# Reviewing a minibinder for FMN reductase (NADPH)

The target is FMN reductase (NADPH) from Bacillaceae.

Target sequence: MKDIVIISASSSPNSRLNGILQFVKEKWTNEGIKVCQVNIGDLPTEALIKSDFSNEEIKEALNKIENSIGVVIAGPVYKASYSGLLKIFLDLIPQNGLKNKVVLPVFIGGTIAHLLSLDYALKPVLSVLGGNHFVTGVYAIDDWVIRDYQNYFSLSNELTERLNKAAEELSEELIWLAVRP

Starting binder: DLEMLRRITGLNDKQMVNFNYFLKAMQELGFTEKEMRQGIKDFLEEAAGIPNIDEAKAREILKAWRRAQ

Predicted complex (target, then binder):
């Protein structure tokens, strides 16, 4: 059973975003929820840039979205908005590709000042893709995610609380949708 | 009370609209009062070019914003 796909626009395996994503993945896995992940940066660069819908890795990534009920859209905030890497991948999602999905947006940036990018940059694009069921998004800053030792992260208590709430909201919506005829 | 908020921040009408949406978004996302005061400082510095907002000023701005709601 594929419950949740995480779409990550992280450009580095050691990014602070991965600390956030590890936290929610562990939470959902401990609840028996099946999670898979698409790391956009691992997809073939030429296929991404040239919109090569025939590429097998692109097809597999899109199939993970199609076969999941929950979709996490995660990335860094660059230049007051979501990253260009994320937008390149979003351009490959077919019309209505987010229809009937529960979407959790997750951003991380250097400052709180660009918080509105969740509502006014990302969500309009997701809505065009048919995404009309959003749980409360999460916006984090780098200072709330501390690297301890290679690939280990400590999250602030306040961020952890917001992540727990967002993860619970998503998993509750999955249960609700799963019992529908 | 929007006029008082404009006076204490120095924001123009367009910036005031964005600032209002920004604080509403922080509230909806569940940020703490302390985090909202930090958000005020960050927004004013980064989006409006108004640096050096101290804690007392951030408290004043947050209170004025809440009264204007």
């Amino acid at each position: 059973m594929k419950d949740i796909v995480i779409i990550s626009a992280s450009s580095s395996p050691n990014s602070r975003l991965n600390g956030i994503l590890q936290f929610v993945k562990e939470k959902w896995t401990n609840e028996g929820i099946k999670v898979c992940q698409v790391n956009i940066g691992d997809l073939p660069t030429e296929a991404l840039i040239k919109s090569d819908f025939s590429n097998e890795e692109i097809k597999e990534a899109l199939n993970k979205i199609e076969n999941s009920i929950g979709v996490v859209i995660a990335g860094p905030v660059y230049k007051a908005s979501y990253s260009g890497l994320l937008k390149i991948f979003l351009d490959l999602i077919p019309q209505n590709g987010l229809k009937n999905k529960v979407v959790l947006p997750v951003f991380i940036g250097g400052t709180i000042a660009h918080l509105l990018s969740l509502d006014y940059a990302l969500k309009p694009v997701l809505s065009v893709l048919g995404g009309n069921h959003f749980v409360t998004g999460v916006y984090a800053i780098d200072d709330w995610v501390i690297r301890d030792y290679q690939n280990y992260f400590s999250l602030s208590n306040e961020l952890t609380e917001r992540l727990n709430k967002a993860a619970e909201e998503l998993s509750e919506e999955l249960i609700w949708l799963a019992v529908r005829p | 009370d929007l006029e008082m908020l404009r006076r204490i921040t120095g924001l123009n009408d367009k910036q005031m609209v964005n600032f209002n949406y920004f604080l509403k978004a922080m509230q909806e996302l569940g940020f703490t009062e302390k985090e909202m005061r930090q958000g005020i400082k960050d927004f004013l510095e980064e989006a409006a070019g108004i640096p050096n907002i101290d804690e007392a000023k951030a408290r004043e701005i947050l209170k004025a914003w809440r009264r204007a709601q």

Every structure here is computed rather than measured, and every verdict on binding is likewise a prediction.

## 1. Positions 31 and 42

Changing binder residues F to M at position 31 and D to K at position 42 gives a predicted loss. In the binder's loop, F31 lies against the target's L115, W144 and R162, whereas M31 keeps only W144 and picks up I112. On helix 3, K42 trades the target's A113 for I112. Either the missing ring or the reversed charge could be responsible. The starting design remains the running best.

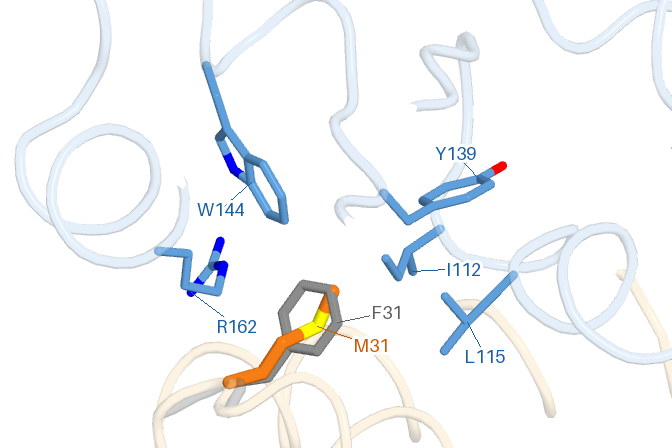
F to M at position 31 near target I112, L115, W144 and R162, with the old side chain gray, the new one orange and target residues blue. Dashes in these pictures mark polar contacts in a single prediction; a bond that most other predictions lack is treated as absent in the text.

## 2. Positions 26 and 29

This design changes M to F at position 26 and L to M at position 29, both on helix 2, and is far inferior by the score. F26 retains the target's I112 and L115, while M29 extends its reach to L118, V138 and Y139. Elsewhere, binder E35 and Q38 lose some packing. The contacts do not clearly explain so large a drop, and both changes are discarded.

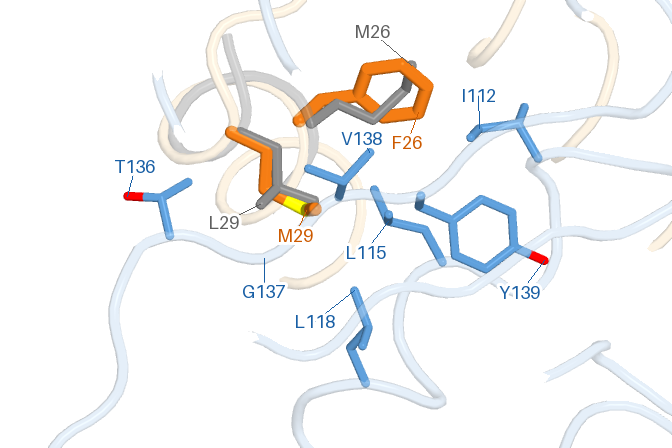
M to F at position 26 and L to M at position 29, beside target I112, L115, L118 and Y139.

## 3. Position 38

Changing Q to R at position 38 is expected to enhance affinity. This helix 3 residue still rests on the target's I112 and now forms a salt bridge with D143. Arginine probably suits the site because its long stem covers a hydrophobic neighbour while its tip reaches an acid. Binder D42 also gains a hydrogen bond to target T111. R38 enters the running best.

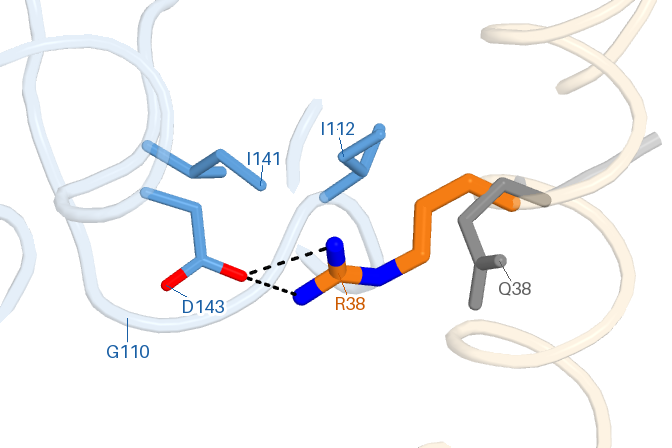
Q to R at position 38, with target I112, I141 and D143.

## 4. Positions 21, 28 and 29

Together, Y to W at position 21, E to L at position 28 and L to N at position 29 are predicted to be neutral. Binder residues 21 and 28 are marginal to the interface before and after. N29 gives up leucine's packing on the target's L115, but binder A25 settles against that residue, which may compensate. The running best is unchanged.

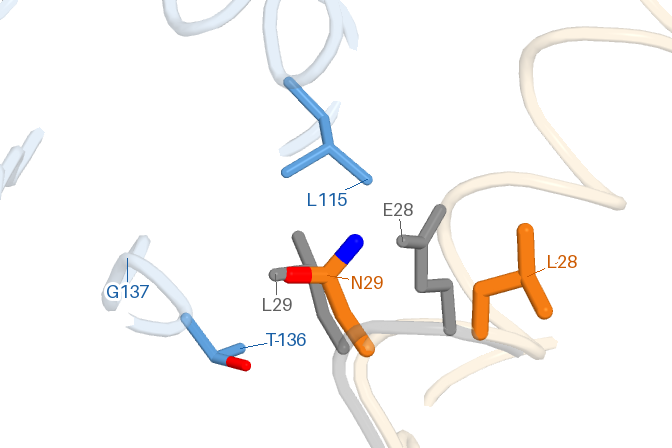
E to L at position 28 and L to N at position 29, near target L115, T136 and G137.

## 5. Positions 25 and 47

Changing A to G at position 25 and A to Y at position 47 is predicted to be beneficial. Residue 25 only grazes the target in either form. On helix 3, A47 scarcely reaches the target's A113, while Y47 lies against A113 and H114 and hydrogen-bonds to H114. The tyrosine is the likelier contributor, though it is not tested alone. Both changes join the running best.

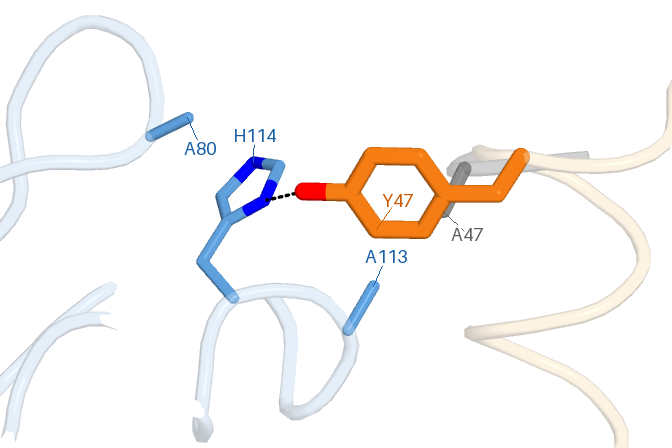
A to Y at position 47, with target A80, A113 and H114.

## 6. Positions 21, 38 and 46

A large predicted loss follows Y to W at position 21, R to N at position 38 and E to Y at position 46. W21 gains packing on the target's L116, and Y46 adds T111 to its neighbours. The short N38, however, loses both I112 and the salt bridge to D143, and binder D42 loses its hydrogen bond to the I112 backbone. Given design 3, removing arginine is a plausible cause. None of the changes is kept.

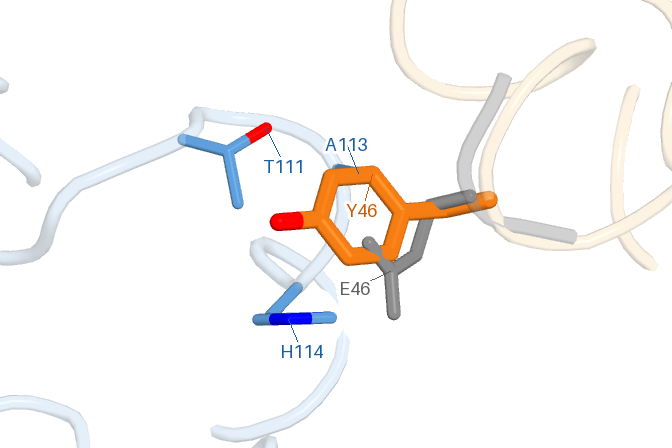
E to Y at position 46, beside target T111, A113 and H114.

## 7. Position 47

Changing Y to W at position 47 is expected to hurt. The larger ring touches the target's A80 and H114 and hydrogen-bonds to the backbone of A113, but gives up tyrosine's packing on A113 and its bond to H114. This suggests that ring shape and the placement of the polar group matter more here than size. Y47 stays.

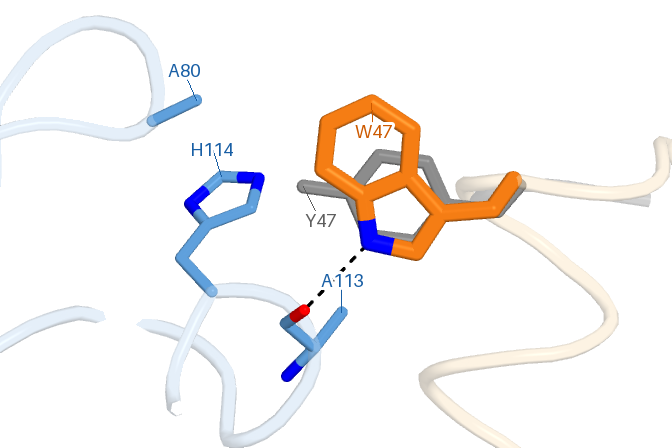
Y to W at position 47, with target A80, A113 and H114.

## 8. Positions 22 and 29

With F to V at position 22 and L to I at position 29, the design is expected to reduce affinity sharply. No reliable binding pose emerges. In the running best, F22 covers the target's I112, A113 and L115, and L29 meets L115 and G137. Valine may be too small to replace the ring, and both new residues are beta-branched, which helices tolerate less well. Neither is retained.

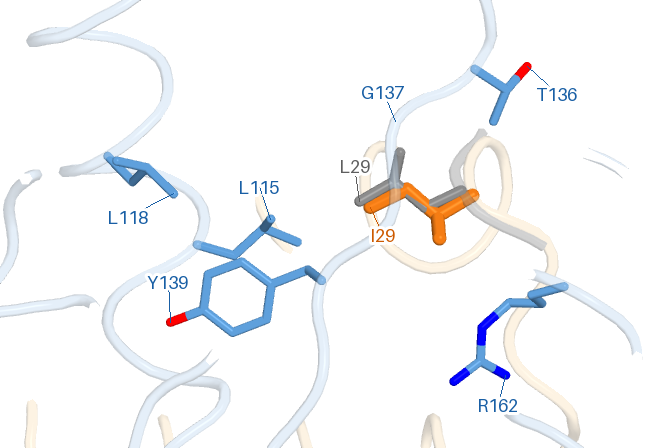
L to I at position 29, near target L115, G137 and Y139.

## 9. Positions 38 and 42

Changing R to N at position 38 and D to N at position 42 is predicted to be strongly deleterious. The model cannot place this binder with confidence. Asparagine cannot reproduce R38's salt bridge to the target's D143. It may also be a weaker acceptor than D42, which hydrogen-bonds to target T111 and the I112 backbone. The two effects cannot be separated, and both charged residues stay.

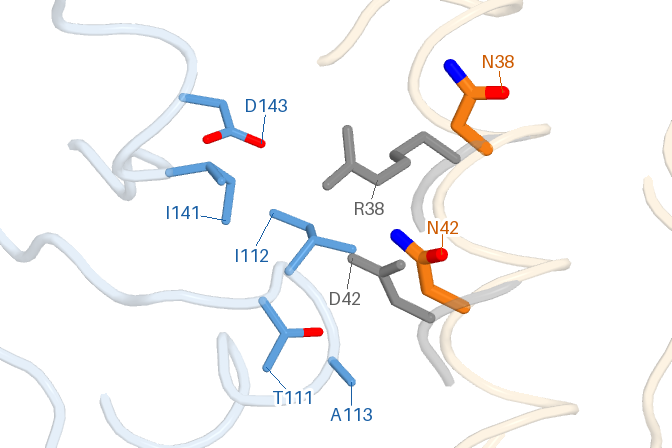
R to N at position 38 and D to N at position 42, with target T111, I112 and D143.

## 10. Positions 29, 35 and 42

The combination of L to F at position 29, E to D at position 35 and D to P at position 42 is far inferior by the score. Its pose is too uncertain to interpret. Proline could disrupt helix 3, and it removes D42's hydrogen-bonding side chain. D35 may fall short of the target's R162, which E35 pairs with, and F29 may crowd the surface near G137. The running best stands.

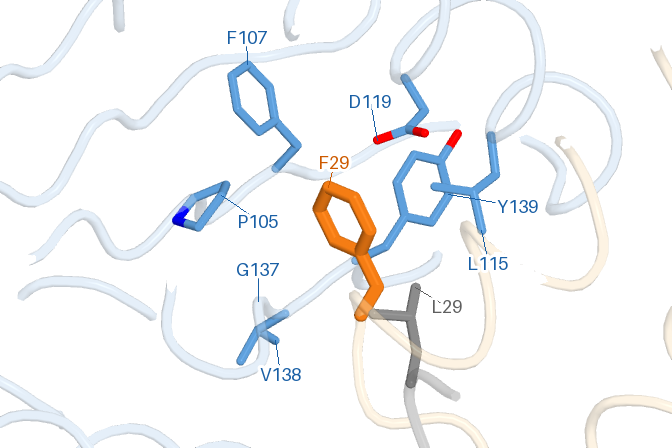
L to F at position 29, near target L115, G137, V138 and Y139.

## 11. Positions 25, 29 and 30

Changing G to K at position 25, L to Q at position 29 and G to P at position 30 yields a predicted gain. Where glycine offered almost nothing, K25 lies along the target's L115 and L116 and forms a salt bridge with D119. Q29 exchanges hydrophobic packing for hydrogen bonds to the backbone of target G137 and Y139. In the loop, P30 rests against target R162 and hydrogen-bonds to it through its own backbone.

Binder Y21 also engages target D119 and Y120. Matching these polar groups plausibly helps, although no single change can take the credit. This design becomes the running best.

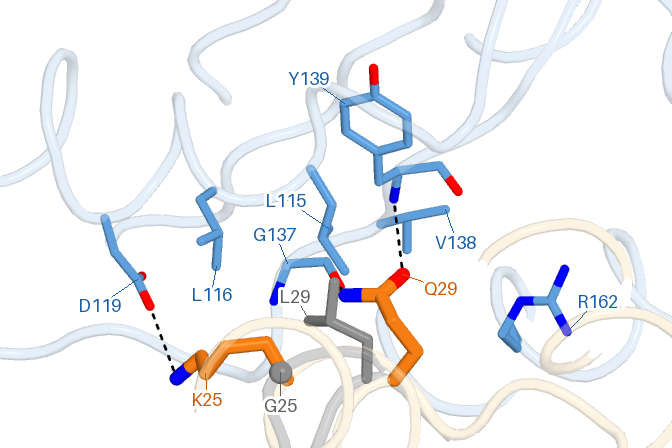
G to K at position 25 and L to Q at position 29, with target L115, D119, G137 and Y139.

## 12. Positions 22 and 29

This design changes F to L at position 22 and Q to L at position 29, and is expected to reduce affinity. F22 spans the target's I112, A113, L115 and L116, but L22 reaches only L115. L29 also touches L115, with no polar group to bond the target's backbone, and binder Y21 loses D119 and Y120. Reduced coverage and lost hydrogen bonds may both contribute. F22 and Q29 remain.

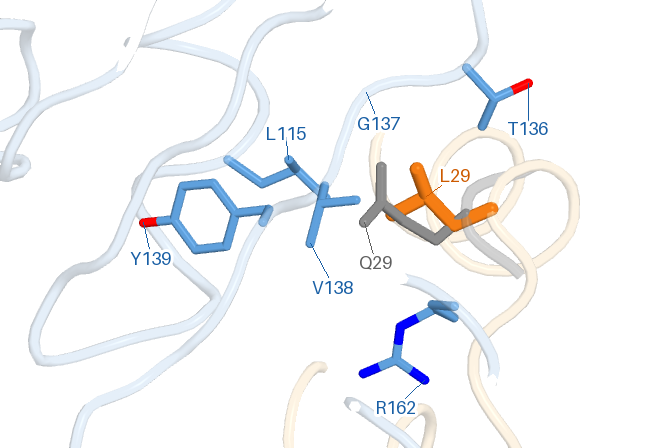
Q to L at position 29, beside target L115, G137 and Y139.

## 13. Position 31

Changing F to D at position 31 is expected to hurt badly. No dependable pose is found. The binder's F31 sits among the target's I112, W144 and R162, and a small charged group probably cannot replace that broad nonpolar surface, even with an arginine nearby. This agrees with design 1, where methionine was part of a milder predicted loss. F31 is kept.

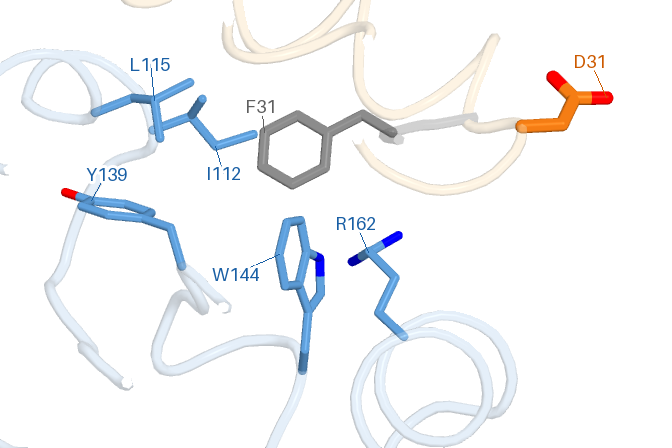
F to D at position 31, laid onto the earlier design's pose near target I112, W144 and R162.

## 14. Position 43

Changing F to I at position 43 brings a large predicted loss. Both residues merely brush the target's A113, so direct contact does not explain it. Farther away, binder Y21 loses target D119 and binder K25 loses L115. F43 may support the binder's own core, holding helices 2 and 3 in position. It stays in the running best.

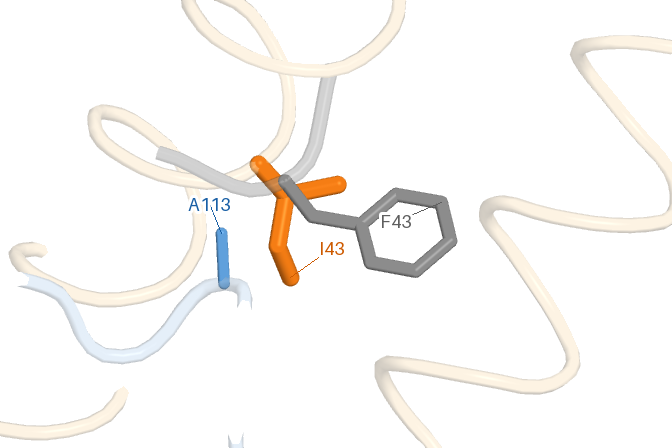
F to I at position 43, beside target A113.

## 15. Positions 22, 26 and 43

Changing F to Y at position 22, M to K at position 26 and F to I at position 43 is predicted to be highly deleterious. The binder has no trustworthy placement. Y22 adds a hydroxyl to a residue lying on a hydrophobic patch, and K26 puts a charge where methionine meets the target's L115. Since I43 alone gives a large predicted loss, the cost of the other changes is unknown. All are dropped.

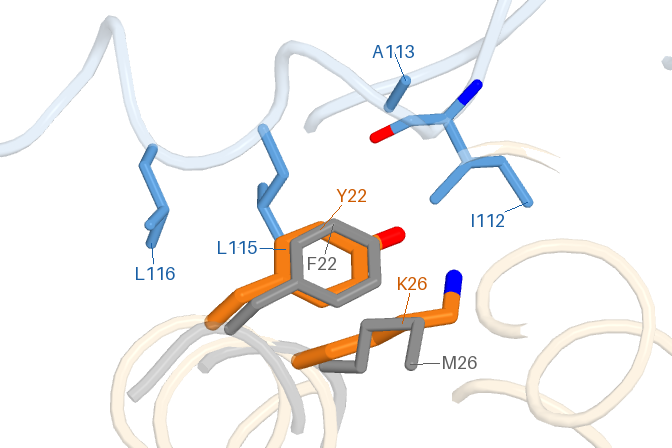
F to Y at position 22 and M to K at position 26, laid onto the earlier design's pose near target I112, L115 and L116.

## What the predictions favor

The best overall is design 11, which is far superior to the start by the score and has a confidently modelled interface. Its new residues are K25, Q29, P30, R38 and Y47.

Final binder: DLEMLRRITGLNDKQMVNFNYFLKKMQEQPFTEKEMRRGIKDFLEEYAGIPNIDEAKAREILKAWRRAQ

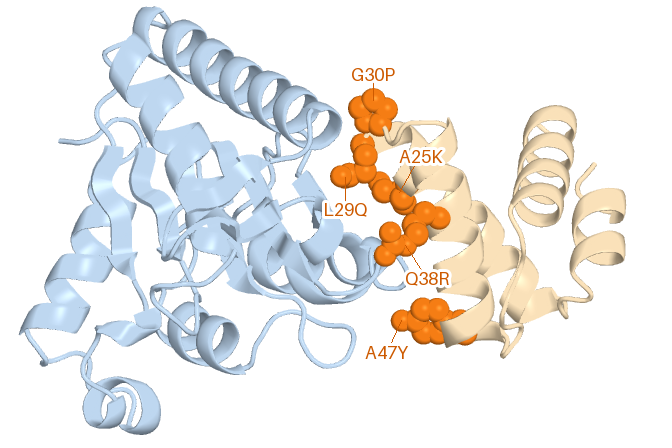
The final complex, with the target pale blue, the binder pale orange and side chains that differ from the start as orange spheres.

The predictions favor a hydrophobic centre: binder F22 and M26 over the target's patch of I112, A113, L115 and L116, and binder F31 against I112, W144 and R162. They also favor keeping F43, probably for the fold.

Around that centre, they favor long charged side chains, pairing binder R38 with target D143, K25 with D119 and E35 with R162. Hydrogen bonds complete the rim: binder Y21 to target D119, Q29 to the G137 and Y139 backbone, P30's backbone to R162, D42 to T111 and the I112 backbone, and Y47 to H114. Of these residues, R38 and Y47 have the clearest support from single changes.

The predictions argue against aspartate at position 31, isoleucine at 43 and tryptophan at 47. On evidence from combined changes only, they also disfavor shrinking F22, shortening R38 and replacing D42. Wider contact alone does not ensure a predicted gain on this target.